Minibinder mutations against a DUF4429 domain-containing protein

The target is a DUF4429 domain-containing protein from Alphaproteobacteria, possibly one domain of it.

Target sequence: MKARGTNGQFELDGKQLIIHRKGILASMSQDGGGEVTVPVLHIKAIEFRSASIFRSGYLRVVVEGENQSGTGLWQATRDPYAVMFKLGRQQRAFKKFRDSLEKSMVKQARRQR

Starting binder sequence: MSKLFEKYSEEFLVELKRKLKEKLEEEFIEILEENGLELNEELEREFDIYFDIEHARFLNFLEENPEIDLEVAIQFMEDIVSFFFYKIVRRLKQ

A model of the two together, with the target as the first chain:
């Protein structure tokens, strides 16, 4: 399952969250954007901010053992574990992705036993 | 502008402008489509004019704020330009 935003893409692949960086600056790099893989079991929380006509929204995952201080648009813009999105089709896709990720987190936590 | 070129090459800024314009025009088309509208020559001209104005403001903003992270500055510009797109849509649906 995938959700493509303005500066990246989330992909949920069974037990793993894959985060692709796809912003303008990444597209200007010879190596392209980066990829980060996070086990769903290491995700402690989801931070979701709806988009509006004034500002982009974001989906940010809080990862065990990572230093992710602060909240808000500025921090999310720079956070490798966050992806930004616009109001409309993108926001609908990110809400659906959040719901699927939450279900995967519950499923993986139950299997941890 | 001379302070801006101390941090960013002219070549880099030209390419950044091109990429910004491409991405923002794609976003404009998407917003129009979401609202049952299509890009036409008049709207393209409006976009071109507005983009040049906001891009000039963006460069001035970078020069006035040399400490700002470029990715954050780009996000501010995208949000400002996106707001303009919603205003156009609101006007066209009146």
């Amino acid at each position: 399952m995938k959700a493509r935003g303005t500066n990246g893409q989330f992909e949920l692949d069974g037990k793993q969250l894959i985060i692709h960086r796809k912003g303008i600056l990444a597209s200007m790099s010879q190596d392209g954007g980066g990829e980060v893989t996070v086990p769903v079991l290491h995700i402690k929380a989801i931070e979701f901010r709806s988009a509006s006509i004034f500002r982009s929204g974001y989906l940010r995952v809080v990862v065990e053992g990572e230093n992710q201080s602060g909240t808000g648009l500025w921090q999310a813009t720079r956070d490798p574990y966050a992806v930004m999105f616009k109001l409309g089709r993108q926001q609908r896709a990110f809400k659906k992705f959040r719901d699927s990720l939450e279900k995967s987190m519950v499923k993986q936590a139950r299997r941890q036993r | 502008m001379s302070k801006l070129f101390e941090k960013y090459s002219e070549e880099f800024l030209v390419e950044l402008k091109r990429k910004l314009k491409e991405k923002l025009e794609e976003e404009f088309i998407e917003i129009l489509e979401e609202n049952g509208l299509e890009l036409n020559e008049e709207l393209e001209r409006e976009f071109d004019i507005y983009f040049d104005i906001e891009h000039a403001r963006f460069l001035n903003f970078l020069e006035e704020n040399p400490e700002i992270d470029l990715e954050v500055a780009i996000q501010f510009m995208e949000d400002i330009v996106s707001f303009f797109f919603y205003k156009i849509v609101r006007r066209l649906k009146q």

All structures and binding effects here are computed predictions rather than measurements, and they may be mistaken.

The first candidate carried L70H, in the binder's fourth helix, where Leu70 rested against target Leu25. It ranked about level with the starting design, which remained the parent sequence. Histidine kept that contact, suggesting that this position can accommodate a more polar side chain.

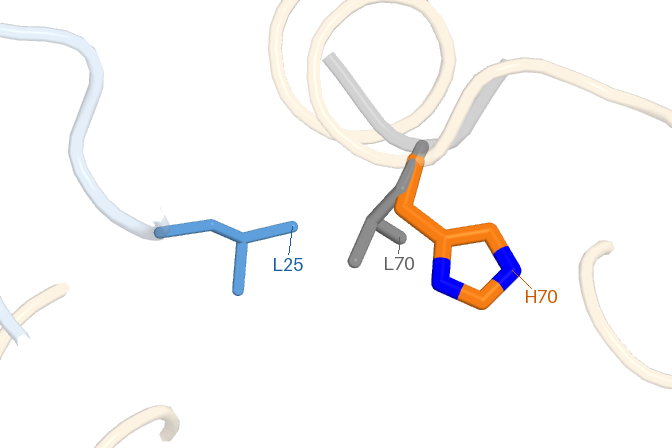
L70H beside target Leu25, with the old side chain in gray, the new one in orange and target residues in blue. In every panel, a dashed line is a polar contact in that particular model; a bond that most other predictions lack is treated as absent in the text.

L16E changed a leucine in the binder's second helix that touched target Met28. Predicted affinity fell sharply, and the mutation was dropped. No reliable binding arrangement emerged, probably because a charged carboxylate is costly to bury against a methionine.

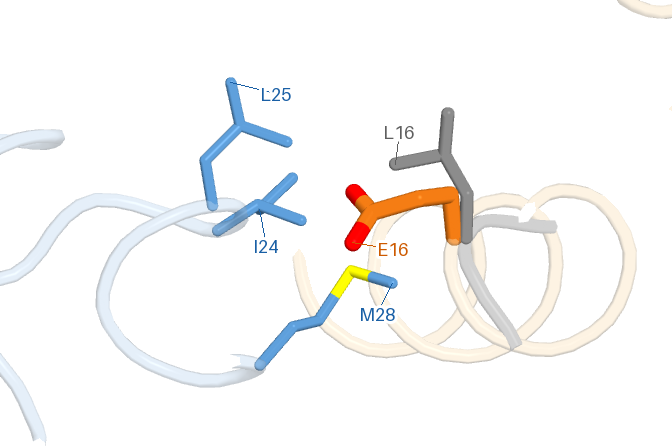
L16E overlaid on the earlier design's pose, with target Ile24, Leu25 and Met28.

Further along that helix, E27Y and E34D were made together. Glu27 had formed a salt bridge with target Lys86, and Glu34 had paired with target Arg89 and Arg92. This candidate ranked higher and became the parent sequence. Tyr27 lay against Lys86 and hydrogen-bonded to the target backbone at Leu87, as the binder's Tyr86 now did too, while Asp34 retained the arginine pairings. Better packing along this target loop may explain the gain, though neither mutation was tested alone.

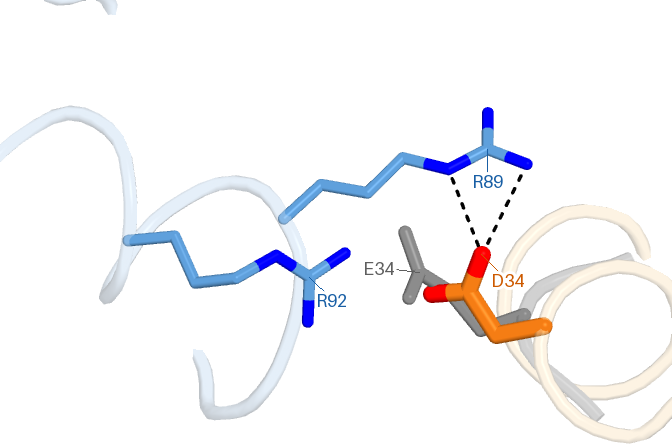
E34D with target Arg89 and Arg92.

K19G removed a binder side chain that lay across target Ile24 and Met28. Predicted affinity was essentially unchanged, and the parent sequence was kept. Glycine only grazed Ile24, so the lysine's contacts seem to have contributed little.

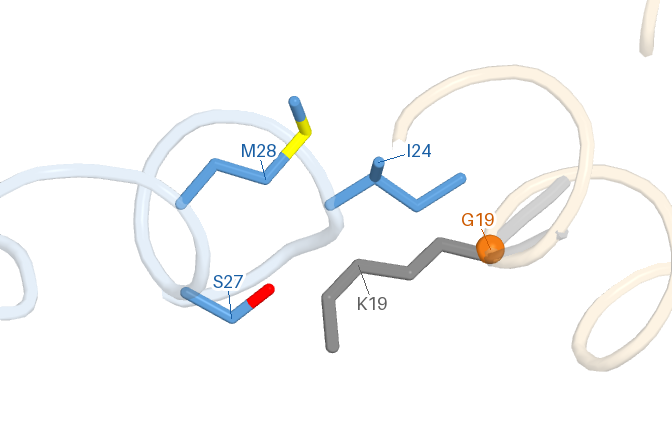
K19G with target Ile24, Ser27 and Met28.

The next candidate combined K19R, Y27W and E71Q. On the target, Lys19 touched Ile24 and Met28, Tyr27 engaged Lys86 and the Leu87 backbone, and Glu71 met Leu25, Thr77 and Arg78. The set was expected to reduce affinity and was discarded. Arg19 added a hydrogen bond to target Ser27, and Gln71 exchanged the glutamate's contacts for a bond to the Thr77 backbone. Trp27 reached target Thr6 and Lys86 but lost the Leu87 bond, and the binder's Asp34 parted from target Arg92. Either loss could have contributed.

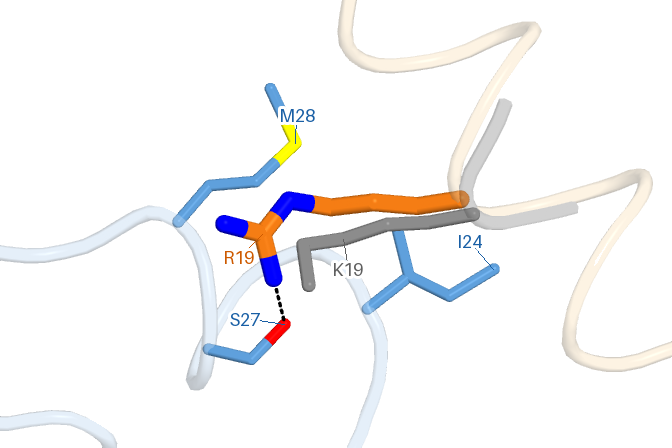
K19R with target Ile24, Ser27 and Met28.

L16E was then paired with Y27I, altering the binder's contacts with target Met28 and with target Lys86 and Leu87, respectively. The candidate ranked far lower, gave no dependable model of the complex and was set aside. Since L16E had done the same by itself, this result said little about isoleucine at position 27.

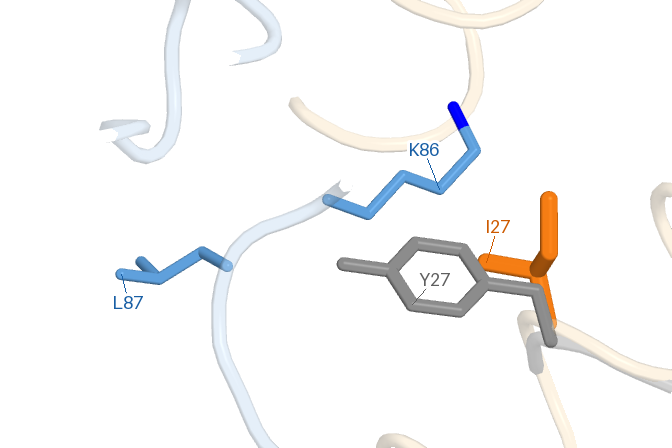
Y27I overlaid on the earlier design's pose, with target Lys86 and Leu87.

S82W and Y86L both fell in the fourth helix. Ser82 hydrogen-bonded to target Lys86, while Tyr86 touched target Ile53 and Leu87 and bonded to the latter's backbone. The pair was predicted to diminish binding greatly and was not kept. Trp82 merely leaned on Lys86, Leu86 reached only Ile53, and the binder's Tyr27 also lost its bond to Leu87. New hydrogen bonds near target Arg89 apparently could not make up for the loosened hold on this loop.

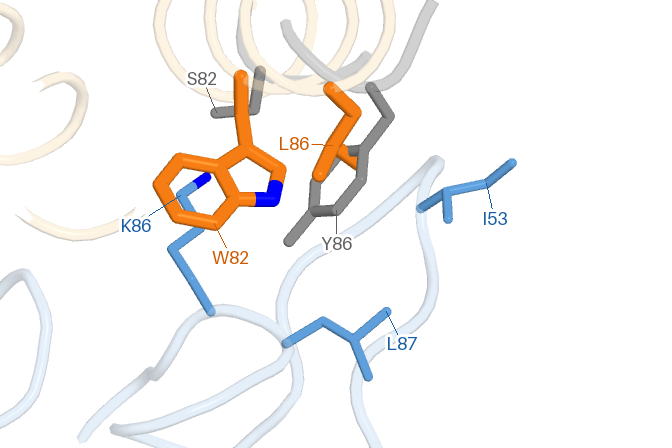
Y86L and S82W with target Ile53, Lys86 and Leu87.

Another candidate joined E71N, at the glutamate facing target Leu25, Thr77 and Arg78, with Y86A, at the tyrosine spanning target Ile53 and Leu87. Predicted affinity dropped steeply, so the parent sequence stood. The complex could not be modelled with confidence. Both candidates lacking Tyr86 had now fared badly, which implicated its ring and hydroxyl, although each carried a second mutation.

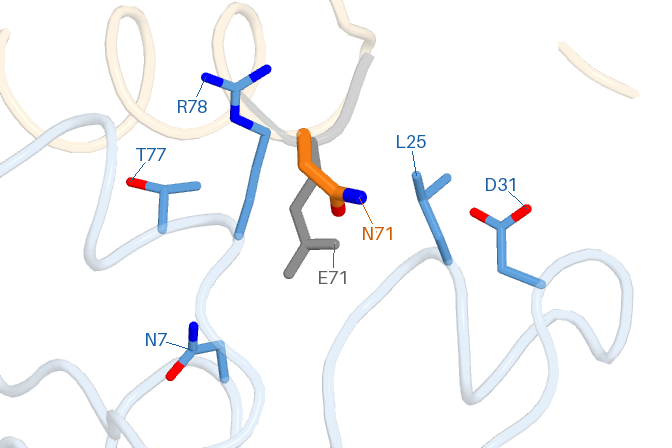
E71N with target Asn7, Leu25, Thr77 and Arg78.

F76W, E78Y and S82Y placed large aromatics along the fourth helix. Phe76 had touched target Trp74, while Glu78 and Ser82 held target Lys86 by a salt bridge and a hydrogen bond. The candidate ranked lower and was rejected. Trp76 found no lasting partner, and the new tyrosines lay against Lys86 without those polar interactions. The binder's Tyr27 lost its contacts with Lys86 and Leu87, possibly through crowding.

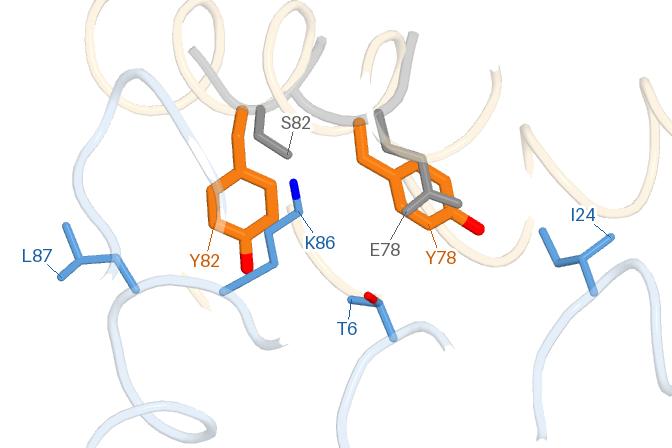
E78Y and S82Y with target Thr6, Ile24, Lys86 and Leu87.

E30D and E33G addressed target Arg89, which binder Glu30 lay against and Glu33 held in a salt bridge. Together they were expected to reduce affinity, and neither was retained. Asp30 picked up a salt bridge to Arg89, but Gly33 made no consistent contact. The replacement bridge may have been a poor substitute, or glycine may have destabilized the helix.

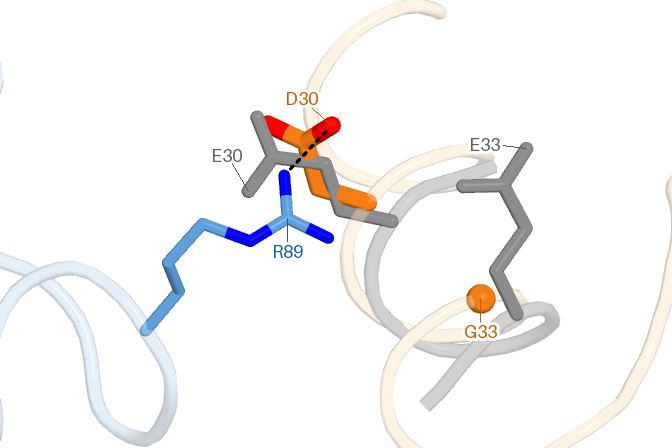
E30D and E33G with target Arg89.

F83H changed the binder ring that sat against target Ile53 and Phe54. It was predicted to boost binding and was adopted into the parent sequence. His83 touched the same residues, so the contacts offered no explanation for the improvement.

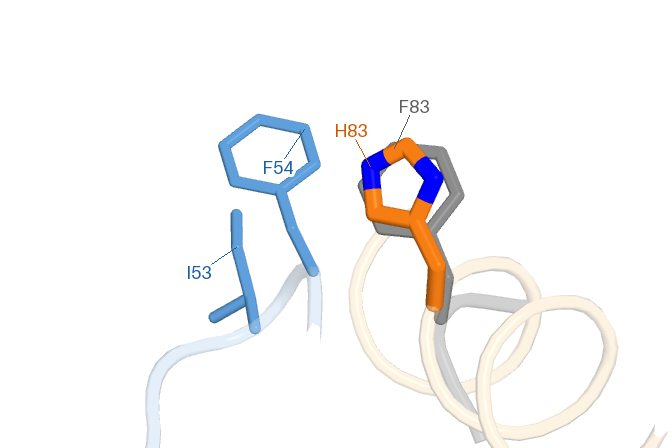
F83H with target Ile53 and Phe54.

D79Y replaced a binder aspartate that touched target Arg55 and hydrogen-bonded to both the side chain and backbone of target Ser56. The candidate ranked far below the parent sequence and went no further. It had no credible bound arrangement. A compact carboxylate can accept closely spaced hydrogen bonds from a loop, and a bulky tyrosine probably could neither reproduce them nor fit the space.

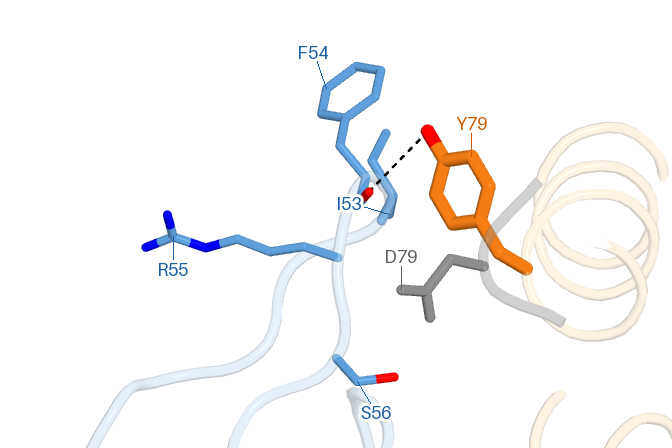
D79Y with target Ile53, Phe54, Arg55 and Ser56.

K23Q, E71Q and E78S each removed a charge from the binder. On the target, Lys23 touched Ile24 and bonded to the Thr6 backbone, Glu71 lay against Leu25 and Thr77, and Glu78 paired with Lys86. Predicted affinity rose, and all three were carried forward. Gln23 kept only the Ile24 contact, and Gln71 packed much as the glutamate had. Ser78 hydrogen-bonded to Lys86 through both its side chain and its backbone, while the binder's Asp79 took up a salt bridge with that lysine. This rearrangement was a plausible source of the gain, but no mutation was isolated.

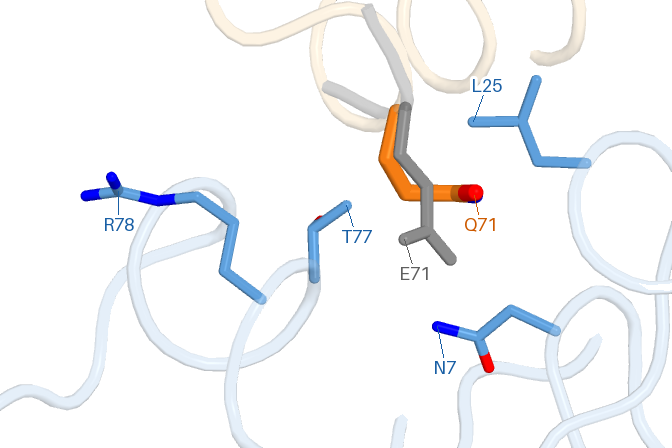
E71Q with target Asn7, Leu25, Thr77 and Arg78.

Q71E restored the glutamate facing target Leu25 and Thr77, while F76A removed the ring touching target Trp74. The candidate ranked about the same, leaving the parent sequence in place. Glu71 added a hydrogen bond to target Asn7, and Ala76 fell out of regular contact. Either both changes mattered little or their effects cancelled.

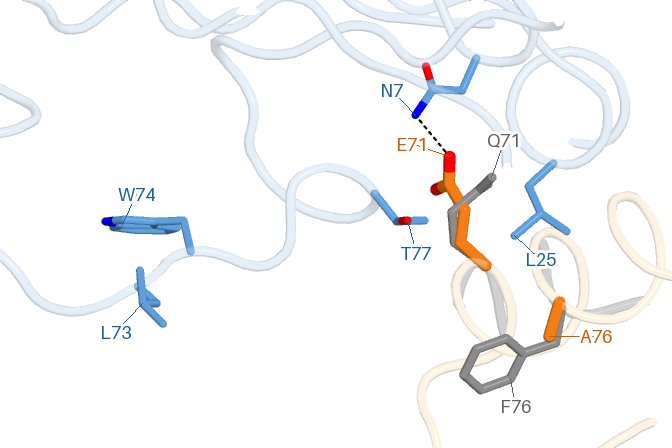
Q71E and F76A with target Asn7, Leu25, Trp74 and Thr77.

L20F and Q23R enlarged two binder residues that both touched target Ile24. They were predicted to diminish binding and were left out. Both still reached Ile24, and Arg23 bonded to the backbone of target Lys22, but it also came close to target Arg4. Repulsion between the arginines may have been responsible, as may the bulk of Phe20, since neighboring binder Lys19 lost its contact with Ile24.

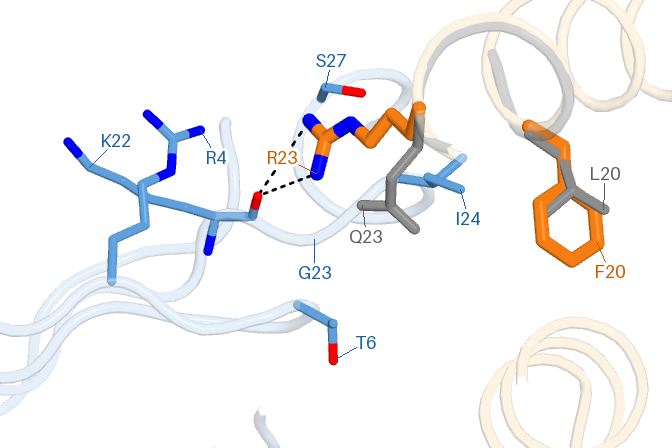
Q23R and L20F with target Arg4, Lys22 and Ile24.

L20I, at the leucine touching target Ile24, was combined with H83F, which returned the original ring to target Ile53 and Phe54. This candidate was expected to enhance affinity and became the parent sequence. Both positions kept their partners, and the binder's Gln23 gained a hydrogen bond to the backbone of target Thr6. Because histidine had earlier outranked phenylalanine, a better fit by Ile20 was a tempting explanation, but the effect of position 83 could also have depended on the intervening mutations.

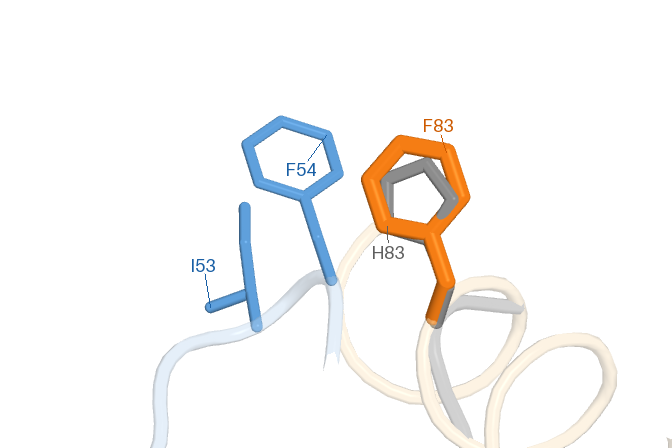
H83F with target Ile53 and Phe54.

E15R reversed the charge of a binder residue touching target Met28, and Y27E replaced the tyrosine engaging target Lys86 and the Leu87 backbone. Predicted affinity fell, and the parent sequence was retained. Arg15 added a hydrogen bond to the Met28 backbone. Glu27 regained its salt bridge to Lys86 but lacked the Leu87 bond, and the binder's Gln23 let go of target Thr6. The result fitted a preference for tyrosine at position 27, although E15R may have shared responsibility.

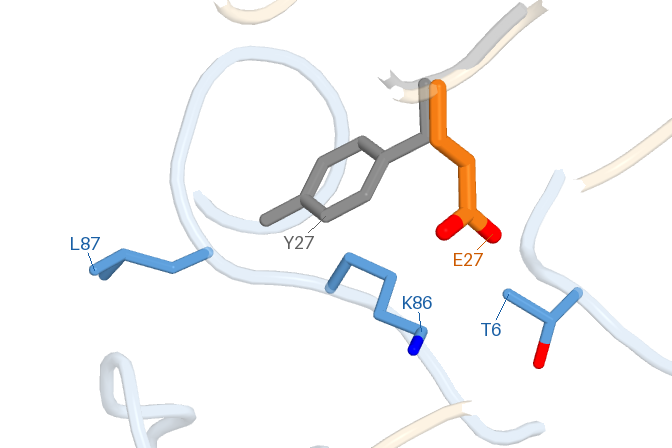
Y27E with target Thr6, Lys86 and Leu87.

The best design overall was the candidate made with L20I and H83F. It differed from the start by L20I, K23Q, E27Y, E34D, E71Q and E78S, ranked far higher, and had a confidently predicted interface.

Final binder sequence: MSKLFEKYSEEFLVELKRKIKEQLEEYFIEILEDNGLELNEELEREFDIYFDIEHARFLNFLEENPEIDLQVAIQFMSDIVSFFFYKIVRRLKQ

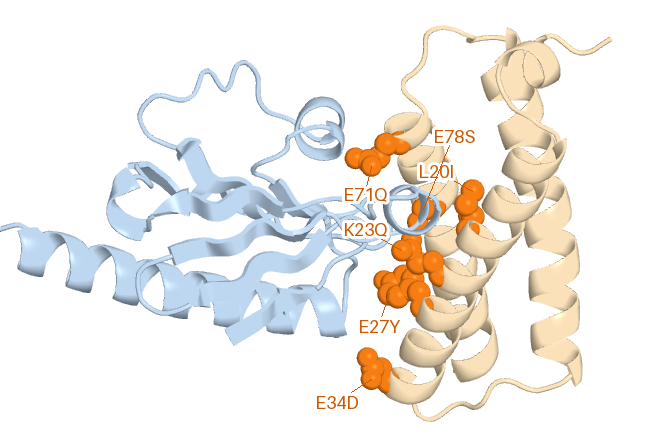
The final complex, with the target in pale blue, the binder in pale orange and side chains that differ from the start as orange spheres.

The predictions favored a binder whose second and fourth helices combined nonpolar packing with well-placed polar groups. Against target Ile24 and Met28, they favored aliphatic side chains at binder positions 16 and 20, with neutral Gln23 nearby. The clearest single-mutation evidence supported Leu16, and also Asp79, whose small acidic side chain held target Ser56 and, in the best design, Lys86. Around target Lys86 and Leu87, combined mutations pointed to tyrosines at binder positions 27 and 86 and small polar residues at 78 and 82. Target Ile53 and Phe54 accepted either phenylalanine or histidine at position 83, while target Arg89 and Arg92 were matched by acidic residues at 33 and 34. Binder positions 19 and 70, and perhaps 71 and 76, appeared more forgiving.

The predictions argued most directly against glutamate at binder position 16 and tyrosine at 79. Less certain warnings concerned replacing either interface tyrosine, crowding target Lys86 with aromatics at 78 or 82, introducing glycine at 33, and placing an arginine near target Arg4.